# Designing a minibinder for a Rhagoletis G patch protein

The target is G patch domain-containing protein 11-like from the fly Rhagoletis pomonella, and the sequence used may represent just one domain. Its binding site combines a helical surface with neighboring loops, mixing hydrophobic patches with polar and often acidic side chains.

Target sequence: ADERFAIGALKRCQLTCETIDVENGIKEPELSWFWPERESNLSEEANEAPEDIAIADDISDEEEFTPIEKLEMLTSYLRTSYKFCFWCGVHYKDQEDMSTNCPGEARDDH

Starting 65-residue binder: SVYELIRELRELLREVKKYDKEFARFAERMLDILENRPIYDSETYYNLNLLIRFSRKVIRRRRAQ

All structures and binding outcomes here are computational predictions, not assay results. Mutations are always in the binder, and each mutant is compared with the parent, the best design up to that point.

## The binding helices and their connecting loop

The first mutation is M30Q, in helix 2, where methionine lies against target Tyr77 and Thr80. Judged against the parent, the mutant's predicted hold on the target is firmer. Gln30 keeps the Thr80 contact and hydrogen-bonds to target Ser81, while binder Ile39 and Asp41 replace Arg37 in bonding to target Gln95. An amide probably suits these hydroxyl-bearing neighbors better than methionine does. M30Q is carried forward.

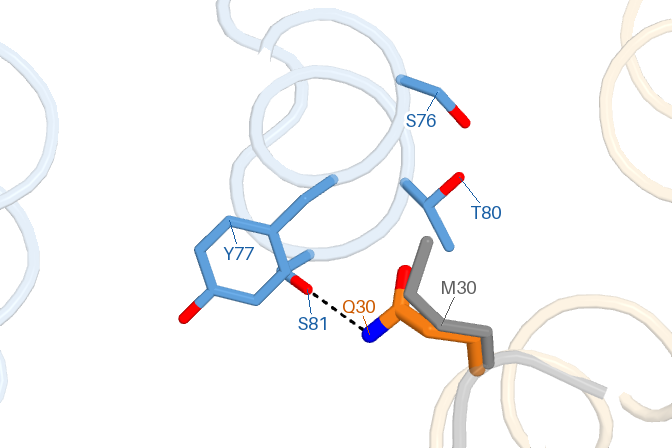
M30Q near target Tyr77, Thr80 and Ser81, with the old side chain gray, the new one orange and target residues blue. Dashes in these pictures mark polar contacts in a single prediction; the text goes by what most predictions agree on, which may be fewer bonds.

E43D and F54M both alter helix 3. Glu43 forms a salt bridge with target Arg79 close to the like-charged Glu105, and Phe54 covers target Phe65, Glu69 and Met73. Think of this pair as a predicted upgrade to binding. Both replacements keep those partners, and the Asp43 backbone and binder Ser42 now hydrogen-bond to Glu105. The shorter acid may let the helix end settle closer, though neither mutation is tested alone. Both join the parent.

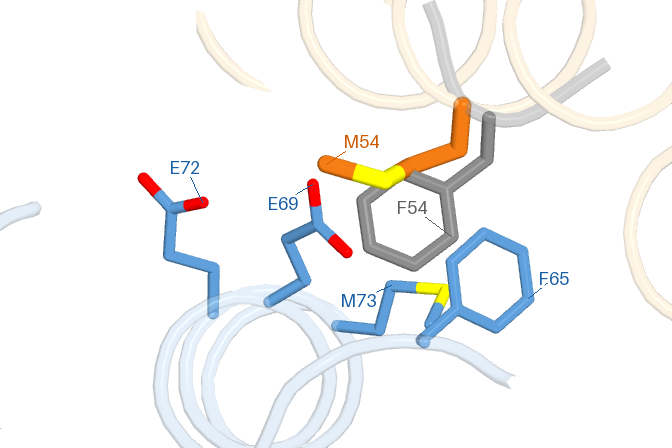
F54M beside target Phe65, Glu69 and Met73.

I39N changes a loop residue whose backbone bonds to target Gln95. If the binder undergoes I39N, its complex is expected to form as readily as before. The bond survives, plausibly because it needs no particular side chain. The parent is unchanged.

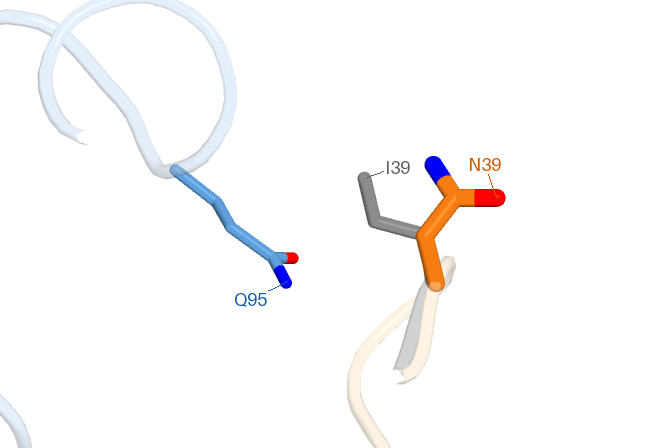
I39N beside target Gln95.

F26V replaces a ring resting on target Leu31, Phe34 and Tyr77, and D41R replaces an acid bonded to target Gln95. This mutant's predicted binding is far weaker than the parent's, and it is set aside. Val26 no longer reaches Tyr77, and both Arg41 and binder Ile39 lack their bonds to Gln95, although binder Arg37 regains one. Small, branched valine may fill the hydrophobic patch poorly, or the charge reversal may unsettle the loop.

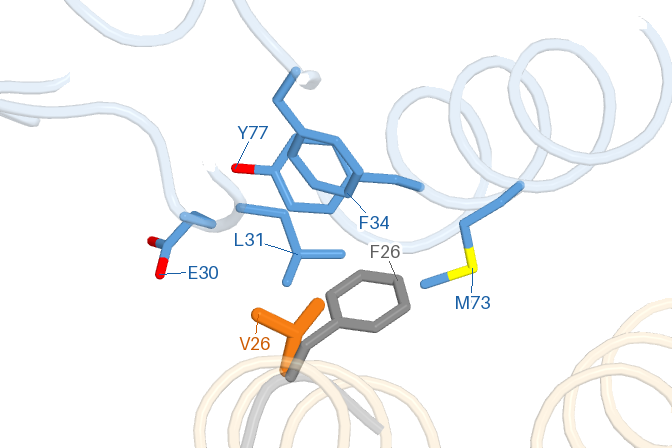
F26V among target Leu31, Phe34 and Tyr77.

E22N alters a contact with target Leu31, while N47L replaces a hydrogen-bond partner of target Ser76. The mutant's modelled grip is looser, so the parent stays. Asn22 only grazes Leu31, and Leu47 presses against target Thr80. Binder Leu34 loses Thr80 and binder Gln30 loses Ser81, suggesting that the new leucine crowds its neighbors.

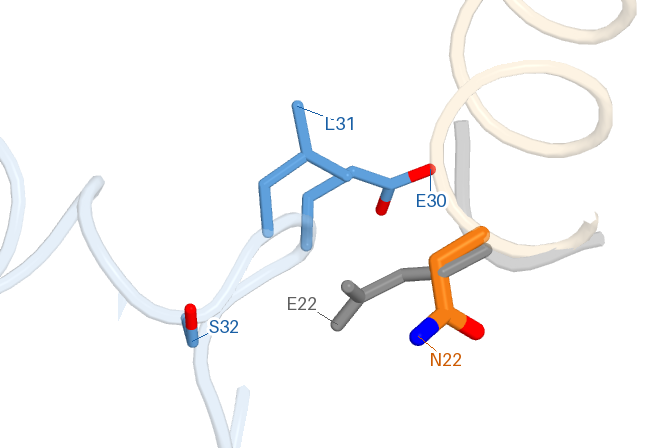
E22N near target Glu30, Leu31 and Ser32.

D43E lengthens the acid beside target Arg79 and Glu105, and M54S shortens the side chain over target Phe65, Glu69 and Met73. Together they amount to a predicted downgrade and are not kept. The salt bridge persists, but binder positions 42 and 43 lose their hydrogen bonds to Glu105, and Ser54 reaches only Phe65. Poorer seating of the helix or an underfilled hydrophobic patch could be responsible.

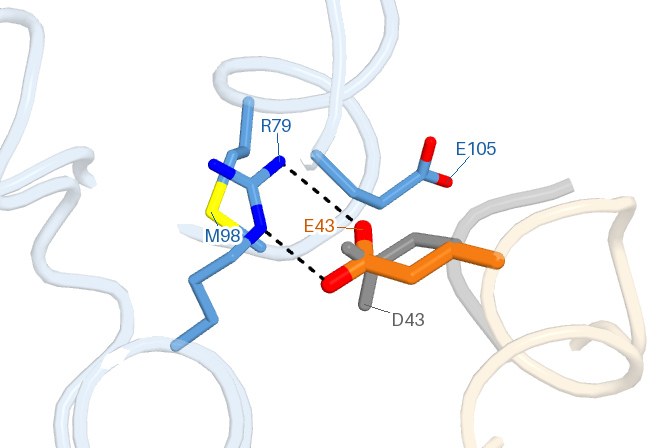
D43E near target Arg79 and Glu105.

## The hydrophobic patches and their margins

F26L and M54L put leucine on both patches, where Phe26 meets target Leu31, Phe34 and Tyr77, and Met54 meets target Phe65, Glu69 and Met73. With these mutations, the complex is predicted to form about as readily. Each leucine keeps its predecessor's partners, so hydrophobic bulk seems to matter more than exact shape. The parent is retained.

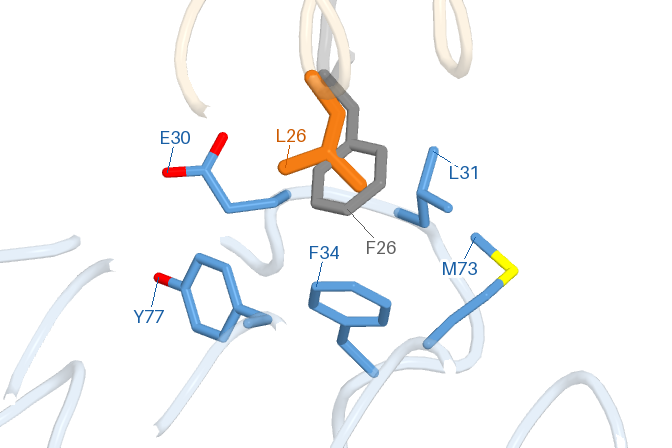
F26L among target Leu31, Phe34 and Tyr77.

F26M again replaces the ring on the target's Leu31 patch, and R29Y replaces an arginine paired with target Glu30. Computed binding is on par with that of the parent, which remains. Met26 touches target Glu30, Leu31 and Phe34 but not Tyr77, and Tyr29 makes only glancing contact. Neither the salt bridge nor the Tyr77 contact appears essential.

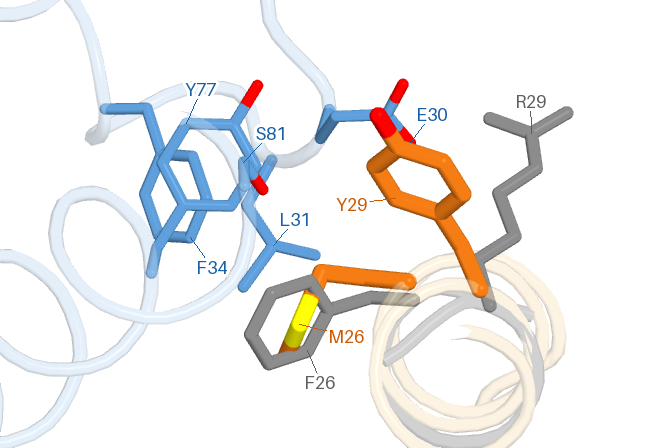
F26M and R29Y near target Glu30, Leu31, Phe34 and Tyr77.

I39V trims the residue whose backbone meets target Gln95, and M54F returns a ring to the Phe65 patch that methionine covers. The predicted hold is neither firmer nor looser, and the parent stands. Both positions keep their partners. Phenylalanine's showing here hints that E43D supplied the earlier gain, although I39V clouds the comparison.

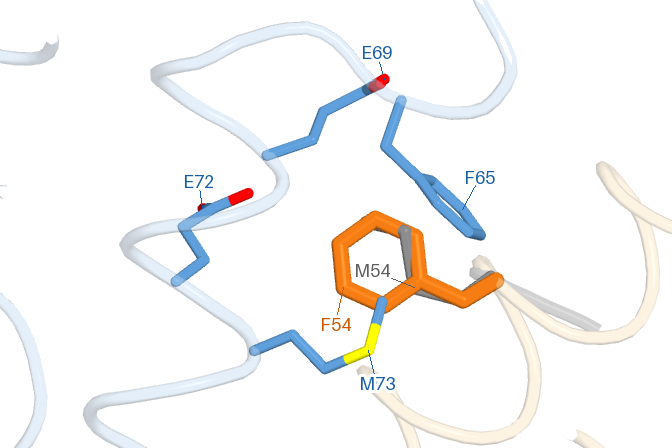
M54F beside target Phe65, Glu69 and Met73.

## Around the target's Arg79, Gln95 and Glu105

E22P changes the residue touching target Leu31, and D43G removes the side chain that meets target Arg79 and Glu105. Think of the pair as neutral for predicted binding, leaving the parent in place. Pro22 scarcely touches Leu31, and Gly43 retains only the backbone bond to Glu105. New bonds from binder Arg37 to the backbone of target Arg79 and Thr80 may offset the lost salt bridge.

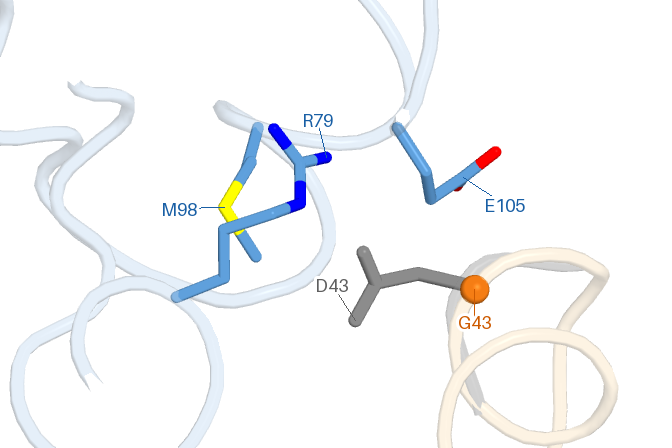
D43G near target Arg79 and Glu105.

R37A truncates a loop arginine lying against target Gln95. The complex is expected to form as readily, and the parent is kept. Ala37 makes little contact, implying that the long side chain contributes little here.

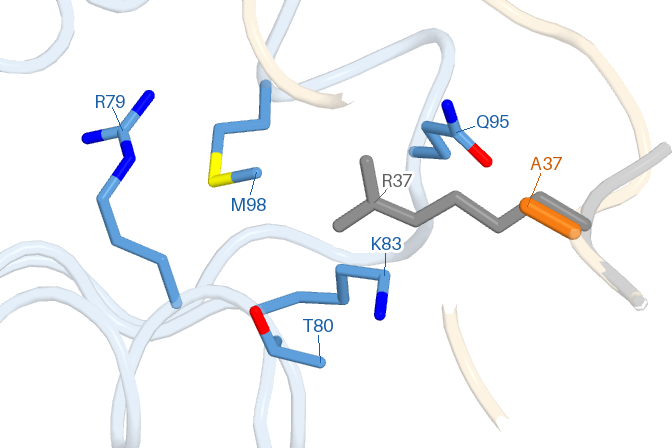
R37A near target Lys83 and Gln95.

I33Q replaces an isoleucine resting on target Thr80, and R37Y replaces the arginine against target Gln95. Predicted binding is weaker than the parent's, so both are dropped. Yet Gln33 still meets Thr80, and Tyr37 adds a hydrogen bond to target Lys83. The contacts do not explain the loss, though position 33 may prefer a nonpolar side chain.

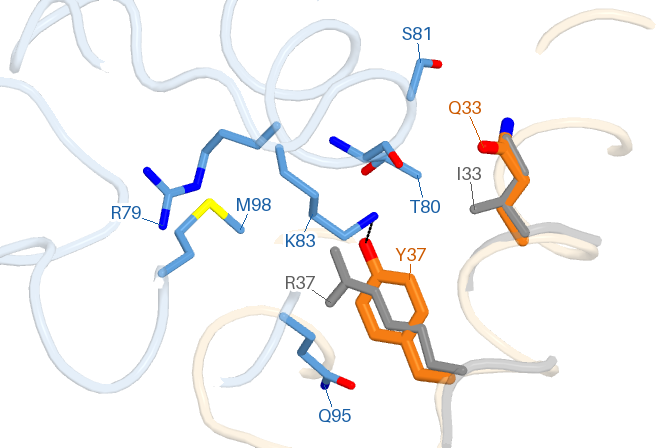
I33Q and R37Y near target Thr80, Lys83 and Gln95.

I39A shrinks the residue bonded through its backbone to target Gln95, and D43N neutralizes the acid beside target Arg79 and Glu105. The modelled hold is looser, and the parent stays. Ala39 keeps its bond, while Asn43 loses the salt bridge and bonds to Glu105 without using its backbone. Since the glycine mutant tolerates losing the salt bridge, the missing backbone bond is a more plausible cause, though Ala39 may contribute.

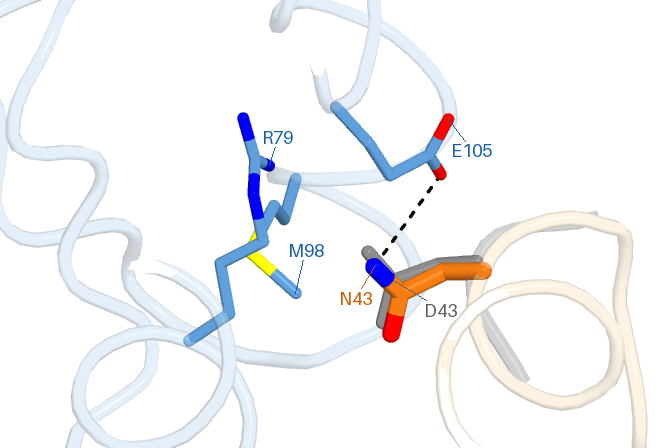
D43N near target Arg79 and Glu105.

## The end of helix 3 and the interface rim

V58I enlarges a residue touching target Phe65, and R61L replaces an arginine bonded to the backbone of target Glu63 and Glu64. The combination is a predicted upgrade to binding. Ile58 stays on Phe65, and Leu61 lies against Glu64 without those bonds. Extra nonpolar surface may outweigh exposed hydrogen bonds, for which water competes, but the credit cannot be divided. Both mutations enter the parent.

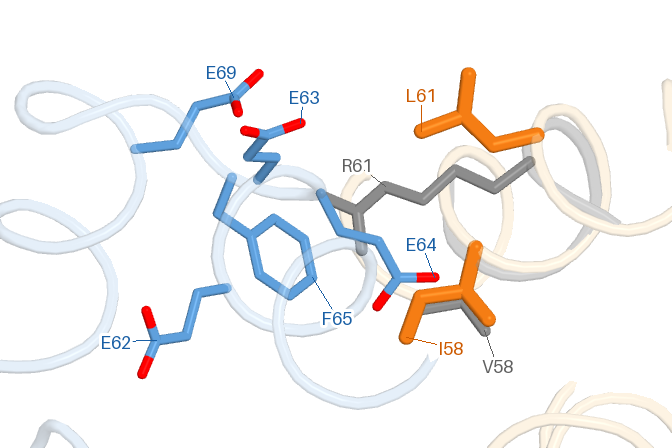
V58I and R61L near target Glu63, Glu64 and Phe65.

L34Q changes a leucine on target Thr80, and N47A removes the amide bonded to target Ser76. The complex is predicted to form as readily as that of the parent, which is retained. Gln34 hydrogen-bonds to Thr80, and Ala47 makes only slight contact. One bond may compensate for the other, or the Ser76 bond may matter little.

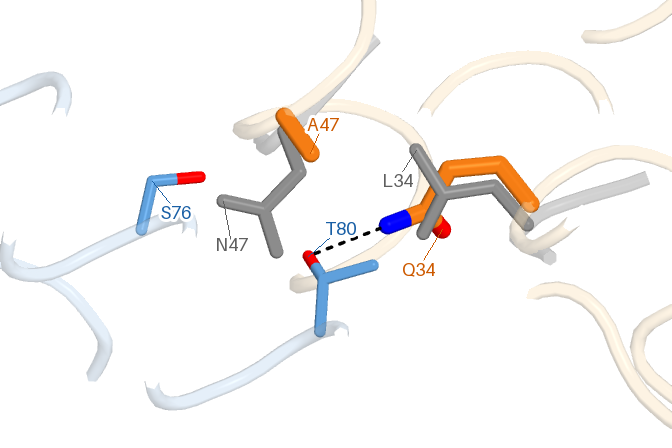
L34Q and N47A beside target Ser76 and Thr80.

R37A is now made in the current parent, where arginine touches target Gln95 and sits near the like-charged Lys83. Computed binding is on par, and the mutation is not adopted. Ala37 barely reaches Gln95, and binder Asn47 gains a bond to target Thr80. Any relief of repulsion seems to bring no net benefit.

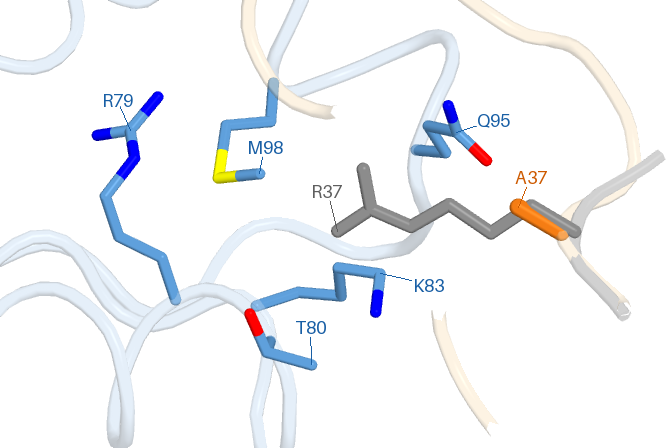
R37A near target Thr80, Lys83 and Gln95.

F26L replaces the ring on target Leu31, Phe34 and Tyr77, while I33S replaces the isoleucine on target Thr80. The predicted grip is looser, so the parent stands. Leu26 keeps those partners, but Ser33 all but loses Thr80, and binder Ile39 loses its bond to target Gln95. Because Leu26 is tolerated in an earlier mutant, suspicion falls on a second polar replacement at position 33.

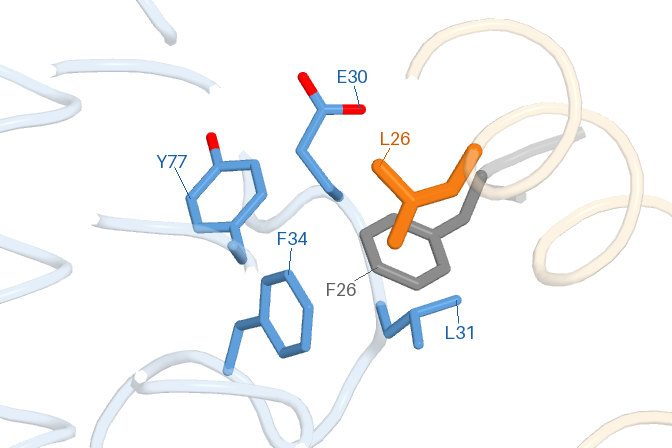
F26L among target Leu31, Phe34 and Tyr77.

T44H changes a helix 3 residue that just brushes target Gln95. Think of it as neutral for predicted binding, with the parent unchanged. His44 is equally peripheral, which probably explains the tolerance.

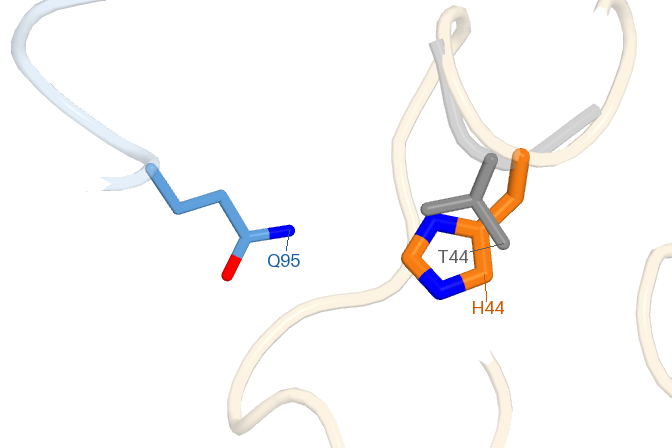
T44H near target Gln95.

## What the target wants from a binder

The best design carries M30Q, E43D, F54M, V58I and R61L. It is predicted to bind far better than the starting binder, and its interface is modelled with confidence.

Final binder: SVYELIRELRELLREVKKYDKEFARFAERQLDILENRPIYDSDTYYNLNLLIRMSRKIIRLRRAQ

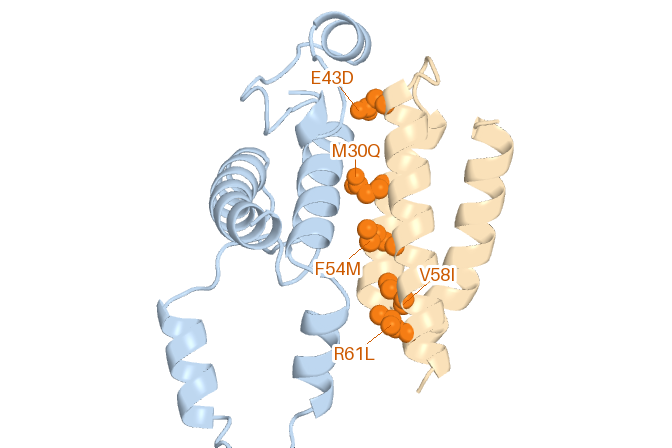
The final complex, with the target pale blue, the binder pale orange and side chains that differ from the start shown as orange spheres.

The predictions favor sizeable hydrophobic side chains at binder positions 26 and 54, covering the target's Leu31 and Phe65 patches. Phenylalanine, leucine or methionine serves at either. They also favor isoleucine at 33 against target Thr80, and Ile58 together with Leu61 beside target Phe65 and Glu64.

Among polar contacts, the predictions favor glutamine at 30 for target Ser81, aspartate at 41 for target Gln95, and aspartate at 43, with its backbone bonded to target Glu105. Binder positions 22, 29, 37, 39 and 44 each accept some substitution.

The changes to avoid are small side chains at 26 or 54, polar ones at 33, arginine at 41, leucine at 47, and glutamate or asparagine at 43. Each comes from a double mutant with weaker predicted binding, so its individual cost remains an inference.